The target is nitrogen regulatory protein P-II from Thiomicrorhabdus.

Target sequence: MPVVTHDEKVIQIITSSSLESRLIDTFEKIGITGYTAFNVRGNGDSGIQDSHIDADTNILLMIVTNPESYVRLMEALNKYKRRGQHLMVFSMNTEVLS

Starting antibody Fv, with heavy (HC) and light (LC) chains each numbered sequentially: VH: DVQLKQSGSSLVQPSQSLSVTCTVSGFSLSSNGIHWVRQSPGKGLEWLGVIYKSGKTDYNAAFISRLSITKDNSKSQVFFKMNSLQARDTAIYYCARWTQPPLPSSWDVYWGQGTSVTVSS VL: DIQVTQTPSSLSASLGGKVTITCKTSQDIYGLIAWYQHKPGKGPRLLIHYTSKLQPGIPSRFSGSGSGRDYSFSISNLEPEDIATYYCLQYLLGYTFGGGTKLEIK

Computed backbone of the complex, before any changes:
């Protein structure tokens, strides 16, 4: 069988676990059906070492999605950042095995 | 086959409420959201709101104080209610399913047949 | 709220001709615009999504373009079946239809 791929985006969001439910609601509104969540530890360059890393969990949410949903998600996340939420967001181009 | 069938046309007196039932087949409300749109002579198409698969809703800000969308997944029915109708609410009201399939792809878009609503003067 | 201004509100054109309809948005929508055809007695018909992507079964004489806040929709080789009202729809944040363009063929 020939290998068939299609181009998608991987979006990774590192933030406080306190935002997880709001982010999942946003995913639903955009039509994102799947994500993977990881409990993570890290030291951010936001200068928030007074953050509650030992008392609260940070999460990484990983989403693979199509370009239309990617644009909608990135804009929604940008609004979170403009409203003062602390999010590290990055994306990568990827090929998904069909 | 995907279908959305709406309850029939109605004549509504001013200040009364509109209720429209959208009955779906060929897909599940537990996996799909349903949008509501109206077409009026004065404003054309207007998006009114959506009920998501989870049962959460979003409403157009202009309608949020008088609009309620609910559903019963087991009956495959979505219930649209709008209160305090006035003459400007005379329109054809549609329920619709629209989703984006995986890339590279097109939208899957299906519309109900429409429910004509006349608000008597 | 993203505001959408659609122009013109009506058009008259000859069979075989070409028309162009524009939508301007109050903020960048990054190409998240769709174009609908609406005929009396029928539900709206999606023609184009993501600025320029034709839905299956839509003839290539329908086209879309634009970026940022400025988007265009064109119909070439006009046919009698194209008599309808056309709407753009922004779907970046919520959903906002343009005011519509009624197309007549003379």
């Amino acid at each position: 069988m020939p290998v068939v791929t299609h181009d998608e985006k991987v979006i990774q969001i590192i933030t406080s676990s306190s935002l997880e439910s709001r982010l999942i609601d946003t995913f639903e509104k955009i039509g994102i059906t799947g994500y993977t969540a990881f409990n993570v530890r890290g030291n951010g360059d936001s200068g928030i070492q007074d953050s509650h890393i030992d008392a609260d969990t940070n999460i990484l949410l990983m989403i693979v999605t199509n370009p239309e949903s990617y644009v909608r998600l990135m804009e929604a996340l940008n609004k979170y950042k403009r409203r003062g939420q602390h999010l590290m967001v990055f994306s990568m181009n990827t090929e998904v095995l069909s | 086959d995907v279908q959305l069938k709406q309850s029939g046309s109605s004549l509504v007196q001013p200040s009364q409420s509109l209720s429209v039932t959208c009955t779906v087949s060929g897909f599940s409300l537990s996996s799909n959201g349903i949008h509501w749109v109206r077409q009026s002579p004065g404003k054309g198409l207007e998006w009114l709101g959506v009920i998501y698969k989870s049962g959460k809703t979003d409403y157009n800000a202009a309608f949020i104080s008088r609009l309620s969308i609910t559903k019963d997944n087991s009956k495959s029915q979505v219930f649209f209610k709008m209160n305090s109708l006035q003459a400007r609410d005379t329109a054809i009201y549609y329920c619709a399913r629209w989703t984006q399939p995986p890339l590279p792809s097109s939208w899957d878009v299906y519309w109900g047949q429409g429910t004509s609503v006349t608000v008597s003067s | 709220d993203i505001q959408v201004t659609q122009t013109p509100s009506s058009l008259s054109a000859s069979l075989g001709g070409k028309v162009t309809i524009t939508c301007k948005t109050s903020q960048d929508i990054y190409g998240l615009i769709a174009w609908y055809q609406h005929k009396p007695g029928k539900g709206p018909r999606l023609l184009i999504h993501y600025t320029s992507k034709l839905q299956p079964g839509i003839p290539s004489r329908f086209s879309g373009s634009g970026s940022g806040r400025d988007y265009s929709f064109s119909i070439s080789n006009l046919e009698p079946e194209d008599i309808a009202t056309y709407y753009c729809l922004q779907y970046l944040l919520g959903y906002t239809f343009g005011g519509g363009t009624k197309l007549e063929i003379k």

All structures and binding effects described here were computed, not measured.

The first design was HC Asp58→Ser + LC Tyr50→Leu + LC Tyr95→Lys. The original residues made a salt bridge to target Lys29, packed against target Glu68 and hydrogen-bonded to target Arg72, respectively. Predicted binding after these mutations deteriorated sharply. No reliable pose emerged, perhaps because several anchors changed together.

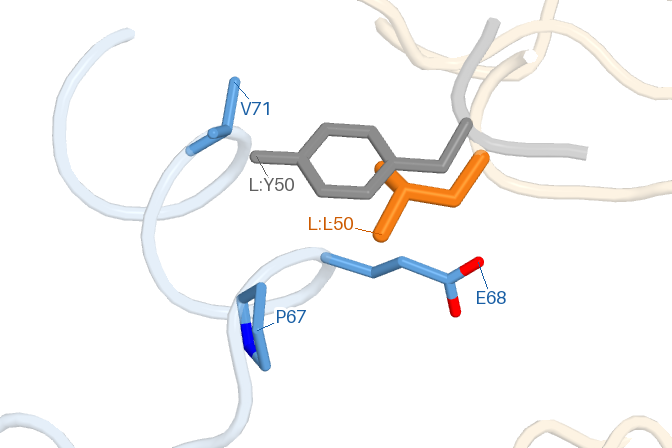
LC Tyr50→Leu near target Pro67, Glu68 and Val71, with the old side chain gray, the new one orange and the target blue. Only one of the repeated predictions is pictured each time, with dashes for its possible hydrogen bonds; the discussion ignores those that don't recur across predictions.

Next came HC Tyr52→Gly + HC Asp58→Glu + LC Tyr50→Thr. HC Tyr52 lay against target Glu28 and Lys29, while the other positions met Lys29 and Glu68 as before. Applied to the starting design, this set was predicted to strongly disfavor binding. The complex could not be modelled confidently, and losing aromatic surface on both chains may explain why.

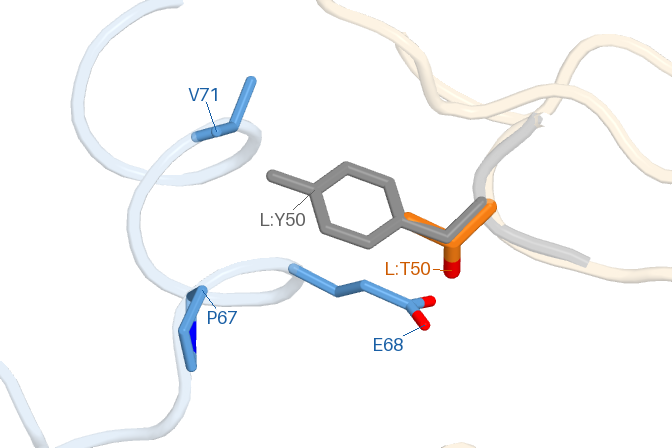
LC Tyr50→Thr, overlaid on the earlier pose, near target Pro67, Glu68 and Val71.

In HC Pro102→Lys + LC Leu93→Met, the CDR-H3 proline had no stable target contact and the CDR-L3 leucine rested on target Glu75. Predicted binding improved over the starting design, and both mutations were kept. The lysine only grazed target Thr33 and Asn66, but neighboring HC Pro101 gained a backbone hydrogen bond to Asn66. The methionine reached target Lys79 as well as Glu75, so either loop could have contributed.

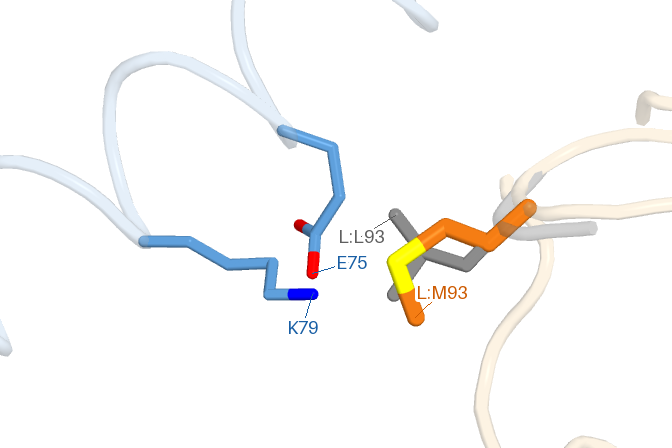
LC Leu93→Met beside target Glu75 and Lys79.

HC Lys53→Pro + LC Tyr30→Lys replaced a backbone hydrogen-bond partner of target Glu28 and a ring touching target Val71. Binding after this pair was predicted to improve, making it the best design so far. The proline packed against Glu28 and the new lysine still touched Val71. Proline may have stiffened CDR-H2, and lysine may suit the nearby target Glu75, though the contacts alone don't explain the gain.

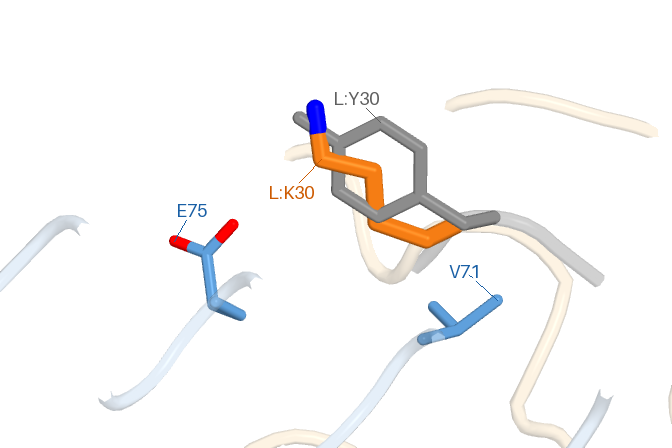
LC Tyr30→Lys near target Val71 and Glu75.

HC Pro101→Phe + LC Leu32→His + LC Met93→Arg followed. HC Pro101 by then only brushed target Asn66, LC Leu32 sat against target Glu68, Val71 and Arg72, and LC Met93 spanned target Glu75 and Lys79. Applied to the best design so far, the mutations were expected to heavily disfavor binding. No dependable pose was found. Histidine may fit poorly against Val71, and arginine might repel Lys79.

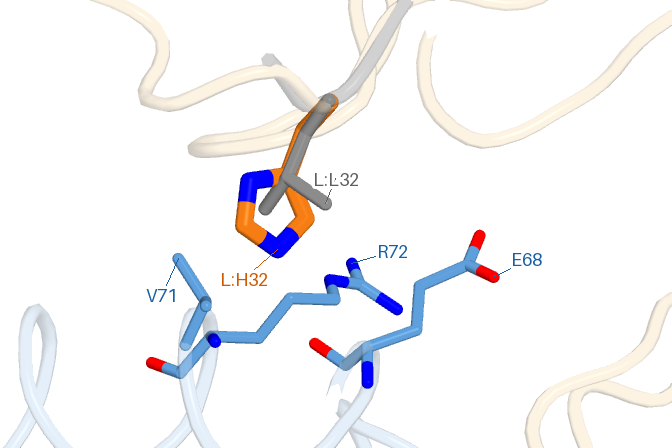
LC Leu32→His, overlaid on the earlier pose, with target Glu68, Val71 and Arg72.

HC Trp107→His + LC Leu92→Asp changed a hydrogen-bond donor to target Glu68 and a leucine lying on target Glu75. Modelled binding fell far below the best design so far. The pose was uncertain, but aspartate could repel Glu75, and the smaller histidine might not reach Glu68.

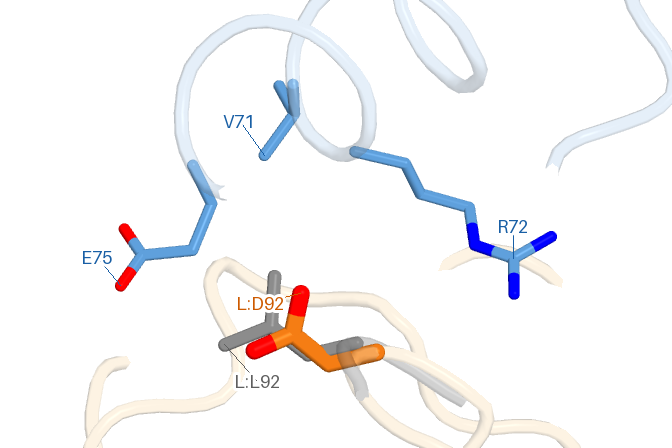
LC Leu92→Asp, overlaid on the earlier pose, near target Val71, Arg72 and Glu75.

Then came HC Lys56→Glu + HC Gln100→Asn + HC Leu103→Tyr. The lysine formed a salt bridge with target Asp25, the glutamine touched target Glu68 and hydrogen-bonded to Ser69, and the leucine contacted target His6. Predicted binding after these mutations deteriorated. The glutamate found a salt bridge to target Lys29 but sat close to the like-charged Asp25, a plausible cost. Asparagine kept Ser69 but lost Glu68, and tyrosine stayed on His6.

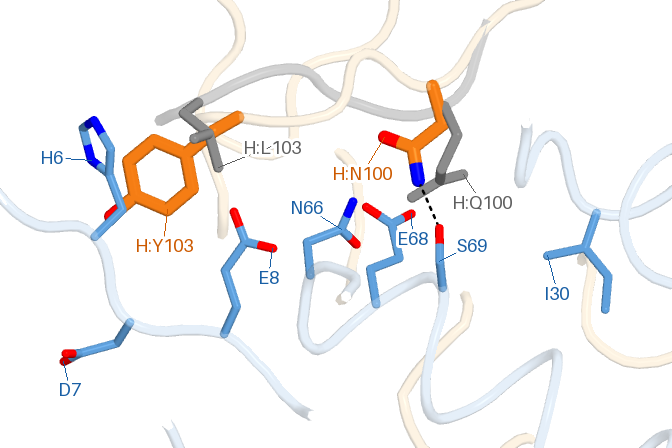
HC Gln100→Asn and HC Leu103→Tyr, with target residues including His6, Glu68 and Ser69.

LC Tyr50→Phe + LC Tyr91→Phe removed two hydroxyls. LC Tyr50 packed on target Glu68, while LC Tyr91 hydrogen-bonded to it and made a backbone bond with target Arg72. On the best design so far, the pair was predicted to disfavor binding. Both rings touched Glu68, and LC Phe50 also met target Pro67. However, the hydrogen bond to Glu68 disappeared, as did HC Gln100's packing there, which may have left that carboxylate less well accommodated.

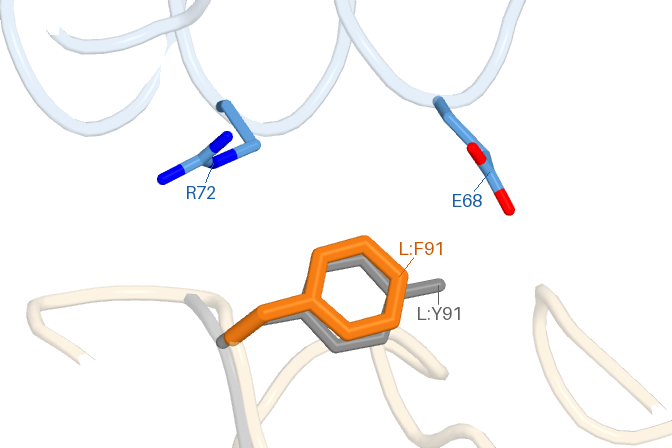
LC Tyr91→Phe beside target Glu68 and Arg72.

HC Asp58→Asn + LC Tyr95→Trp altered the salt bridge to target Lys29 and a hydrogen bond to target Arg72. Computed binding dropped steeply versus the best design so far. Neither replacement held a lasting contact, probably because asparagine lacks the charge and tryptophan the hydroxyl.

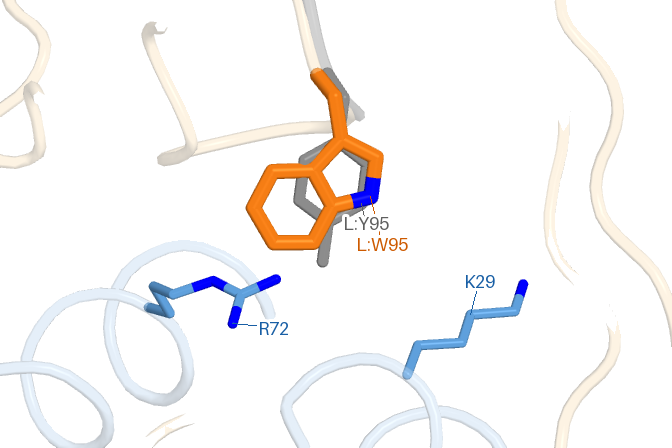
LC Tyr95→Trp near target Lys29 and Arg72.

HC Lys56→Tyr + HC Gln100→Phe put rings in place of the partners of target Asp25 and of target Glu68 and Ser69. Binding after this change was predicted to deteriorate. Tyrosine still touched Asp25, and phenylalanine lay against target Arg72 instead. Packing apparently could not replace the salt bridge and hydrogen bond.

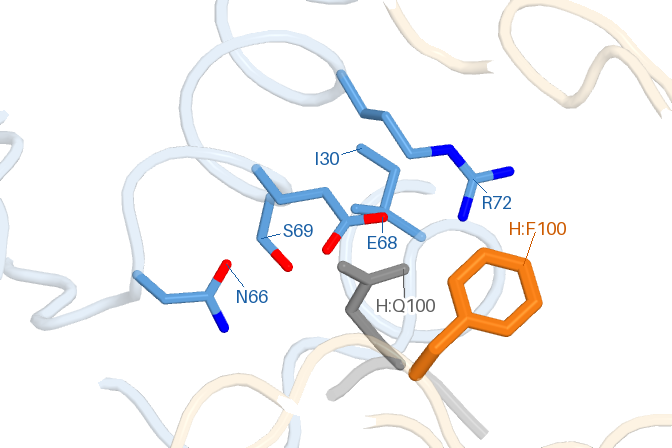
HC Gln100→Phe, with target residues including Glu68, Ser69 and Arg72.

In HC Ser54→Glu + HC Asp58→Glu, the serine bonded to target Glu28 through both backbone and side chain, and the aspartate paired with target Lys29. Applied to the best design so far, these mutations strongly disfavored predicted binding. HC Glu54 landed near the acidic target Asp25 and Glu28, suggesting repulsion. HC Glu58 lost Lys29 despite keeping its charge, so length may matter too.

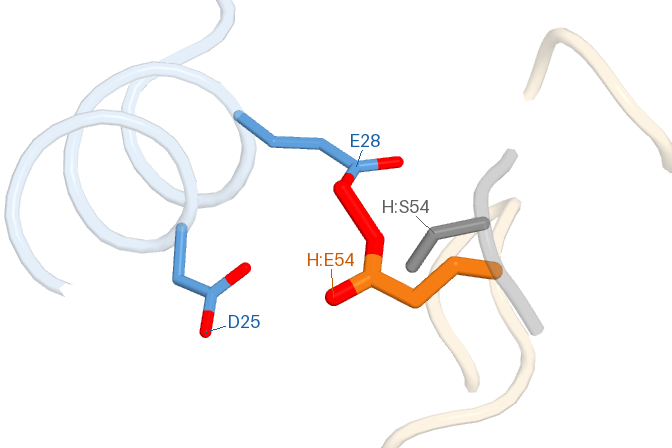
HC Ser54→Glu near target Asp25 and Glu28.

HC Gln100→His + HC Pro101→Lys + LC Leu92→Trp changed residues that met target Glu68 and Ser69, skimmed target Asn66 and rested on target Glu75, respectively. Modelled binding deteriorated versus the best design so far. Histidine hydrogen-bonded to Glu68 and Ser69, lysine still only skimmed Asn66, and tryptophan added target Val71. LC Tyr95 lost its bond to target Arg72, but with other contacts gained, the cause was unclear.

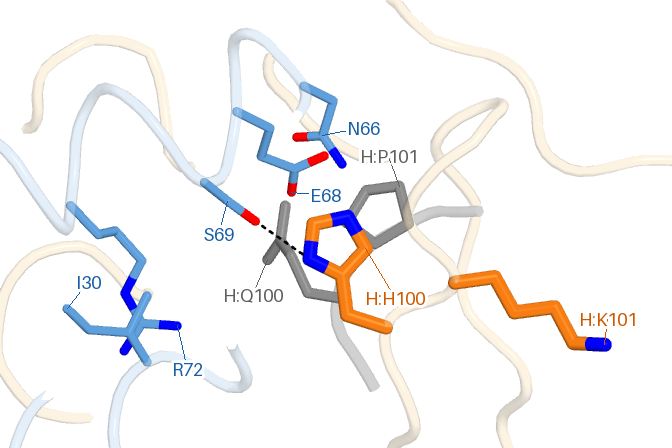
HC Gln100→His and HC Pro101→Lys, with target residues including Asn66, Glu68 and Ser69.

Next was HC Leu103→Ile + LC Leu32→Ile + LC Met93→Tyr. The old side chains touched, in order, target His6, the Glu68/Val71/Arg72 patch, and Glu75 with Lys79. Predicted binding after these mutations improved, and all were carried forward. HC Ile103 contacted the target's strand residues His6, Glu8 and Val96. LC Ile32 kept Val71 and Arg72, while LC Tyr93 traded Lys79 for a hydrogen bond to Glu75. Neighboring residues also gained packing, suggesting a snugger overall fit.

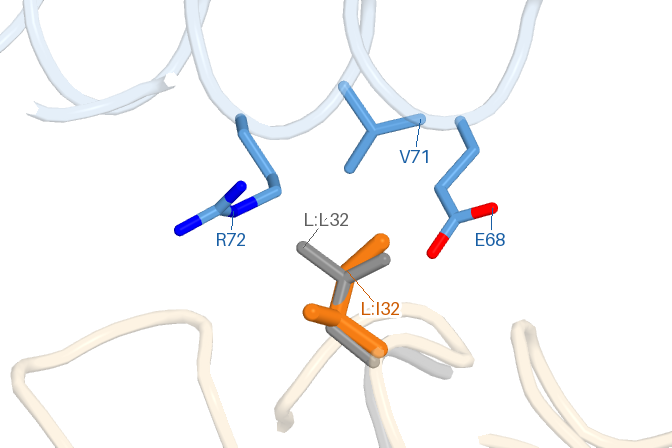
LC Leu32→Ile beside target Glu68, Val71 and Arg72.

HC Ile103→Trp + LC Tyr91→Ser replaced that strand contact and a tyrosine that packed and hydrogen-bonded with target Glu68 and Arg72. Applied to the best design so far, the pair was predicted to be roughly binding-neutral and was not kept. Tryptophan touched only target His6, and LC Tyr95 lost Arg72. Serine gave up Glu68 but added a side-chain bond to Arg72, possibly compensating in a way the earlier phenylalanine could not.

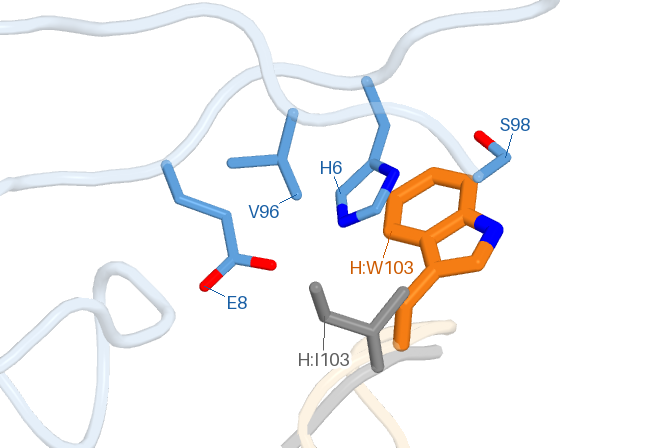
HC Ile103→Trp near target His6, Glu8, Val96 and Ser98.

LC Ile32→Val + LC Tyr50→Glu changed residues packed on target Val71 and Arg72 and on target Pro67 and Glu68. Computed binding fell well below the best design so far. Valine kept its contacts, and LC Lys30 gained a salt bridge to target Glu75. The new glutamate sat against Glu68, making charge repulsion the likelier cause.

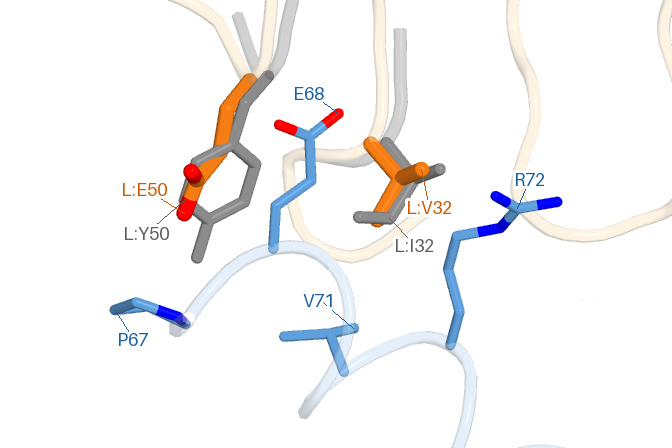
LC Tyr50→Glu and LC Ile32→Val, with target Pro67, Glu68, Val71 and Arg72.

The best design overall carried HC Lys53→Pro + HC Pro102→Lys + HC Leu103→Ile + LC Tyr30→Lys + LC Leu32→Ile + LC Leu93→Tyr. It was predicted to bind far better than the start, with a confidently modelled interface.

Final sequence: VH: DVQLKQSGSSLVQPSQSLSVTCTVSGFSLSSNGIHWVRQSPGKGLEWLGVIYPSGKTDYNAAFISRLSITKDNSKSQVFFKMNSLQARDTAIYYCARWTQPKIPSSWDVYWGQGTSVTVSS VL: DIQVTQTPSSLSASLGGKVTITCKTSQDIKGIIAWYQHKPGKGPRLLIHYTSKLQPGIPSRFSGSGSGRDYSFSISNLEPEDIATYYCLQYLYGYTFGGGTKLEIK

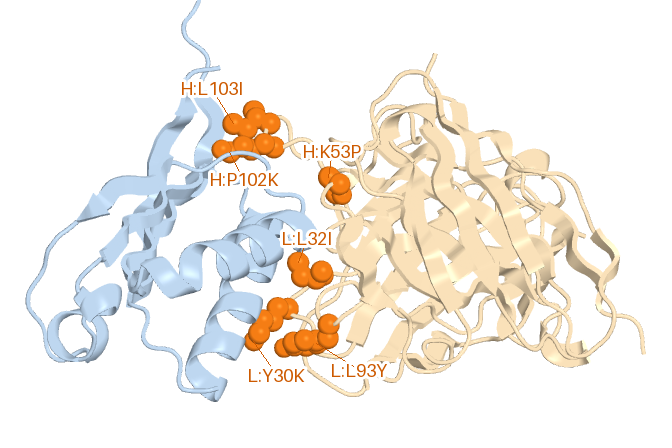
The final complex, with the target pale blue, the binder pale orange and side chains that differ from the start as orange spheres.

For this target, the predictions favored a CDR-H2 matched to the helix bearing Asp25, Glu28 and Lys29: positive HC Lys56, short acidic HC Asp58, small polar HC Ser54, and packing from HC Tyr52 and Pro53. Around target Glu68, they favored hydrogen-bond donors (HC Gln100, HC Trp107, LC His49 and LC Tyr91, though serine was tolerated at the last) and the ring of LC Tyr50. Target Val71, Arg72 and Glu75 suited aliphatic LC Ile32 and Leu92, with hydroxyls from LC Tyr93 and Tyr95, while branched HC Ile103 covered the strands.

Since mutations always came in groups, individual preferences remain inferences. The predictions argued most clearly against placing acids beside target Asp25, Glu28, Glu68 or Glu75, and against replacing HC Asp58 or LC Tyr50.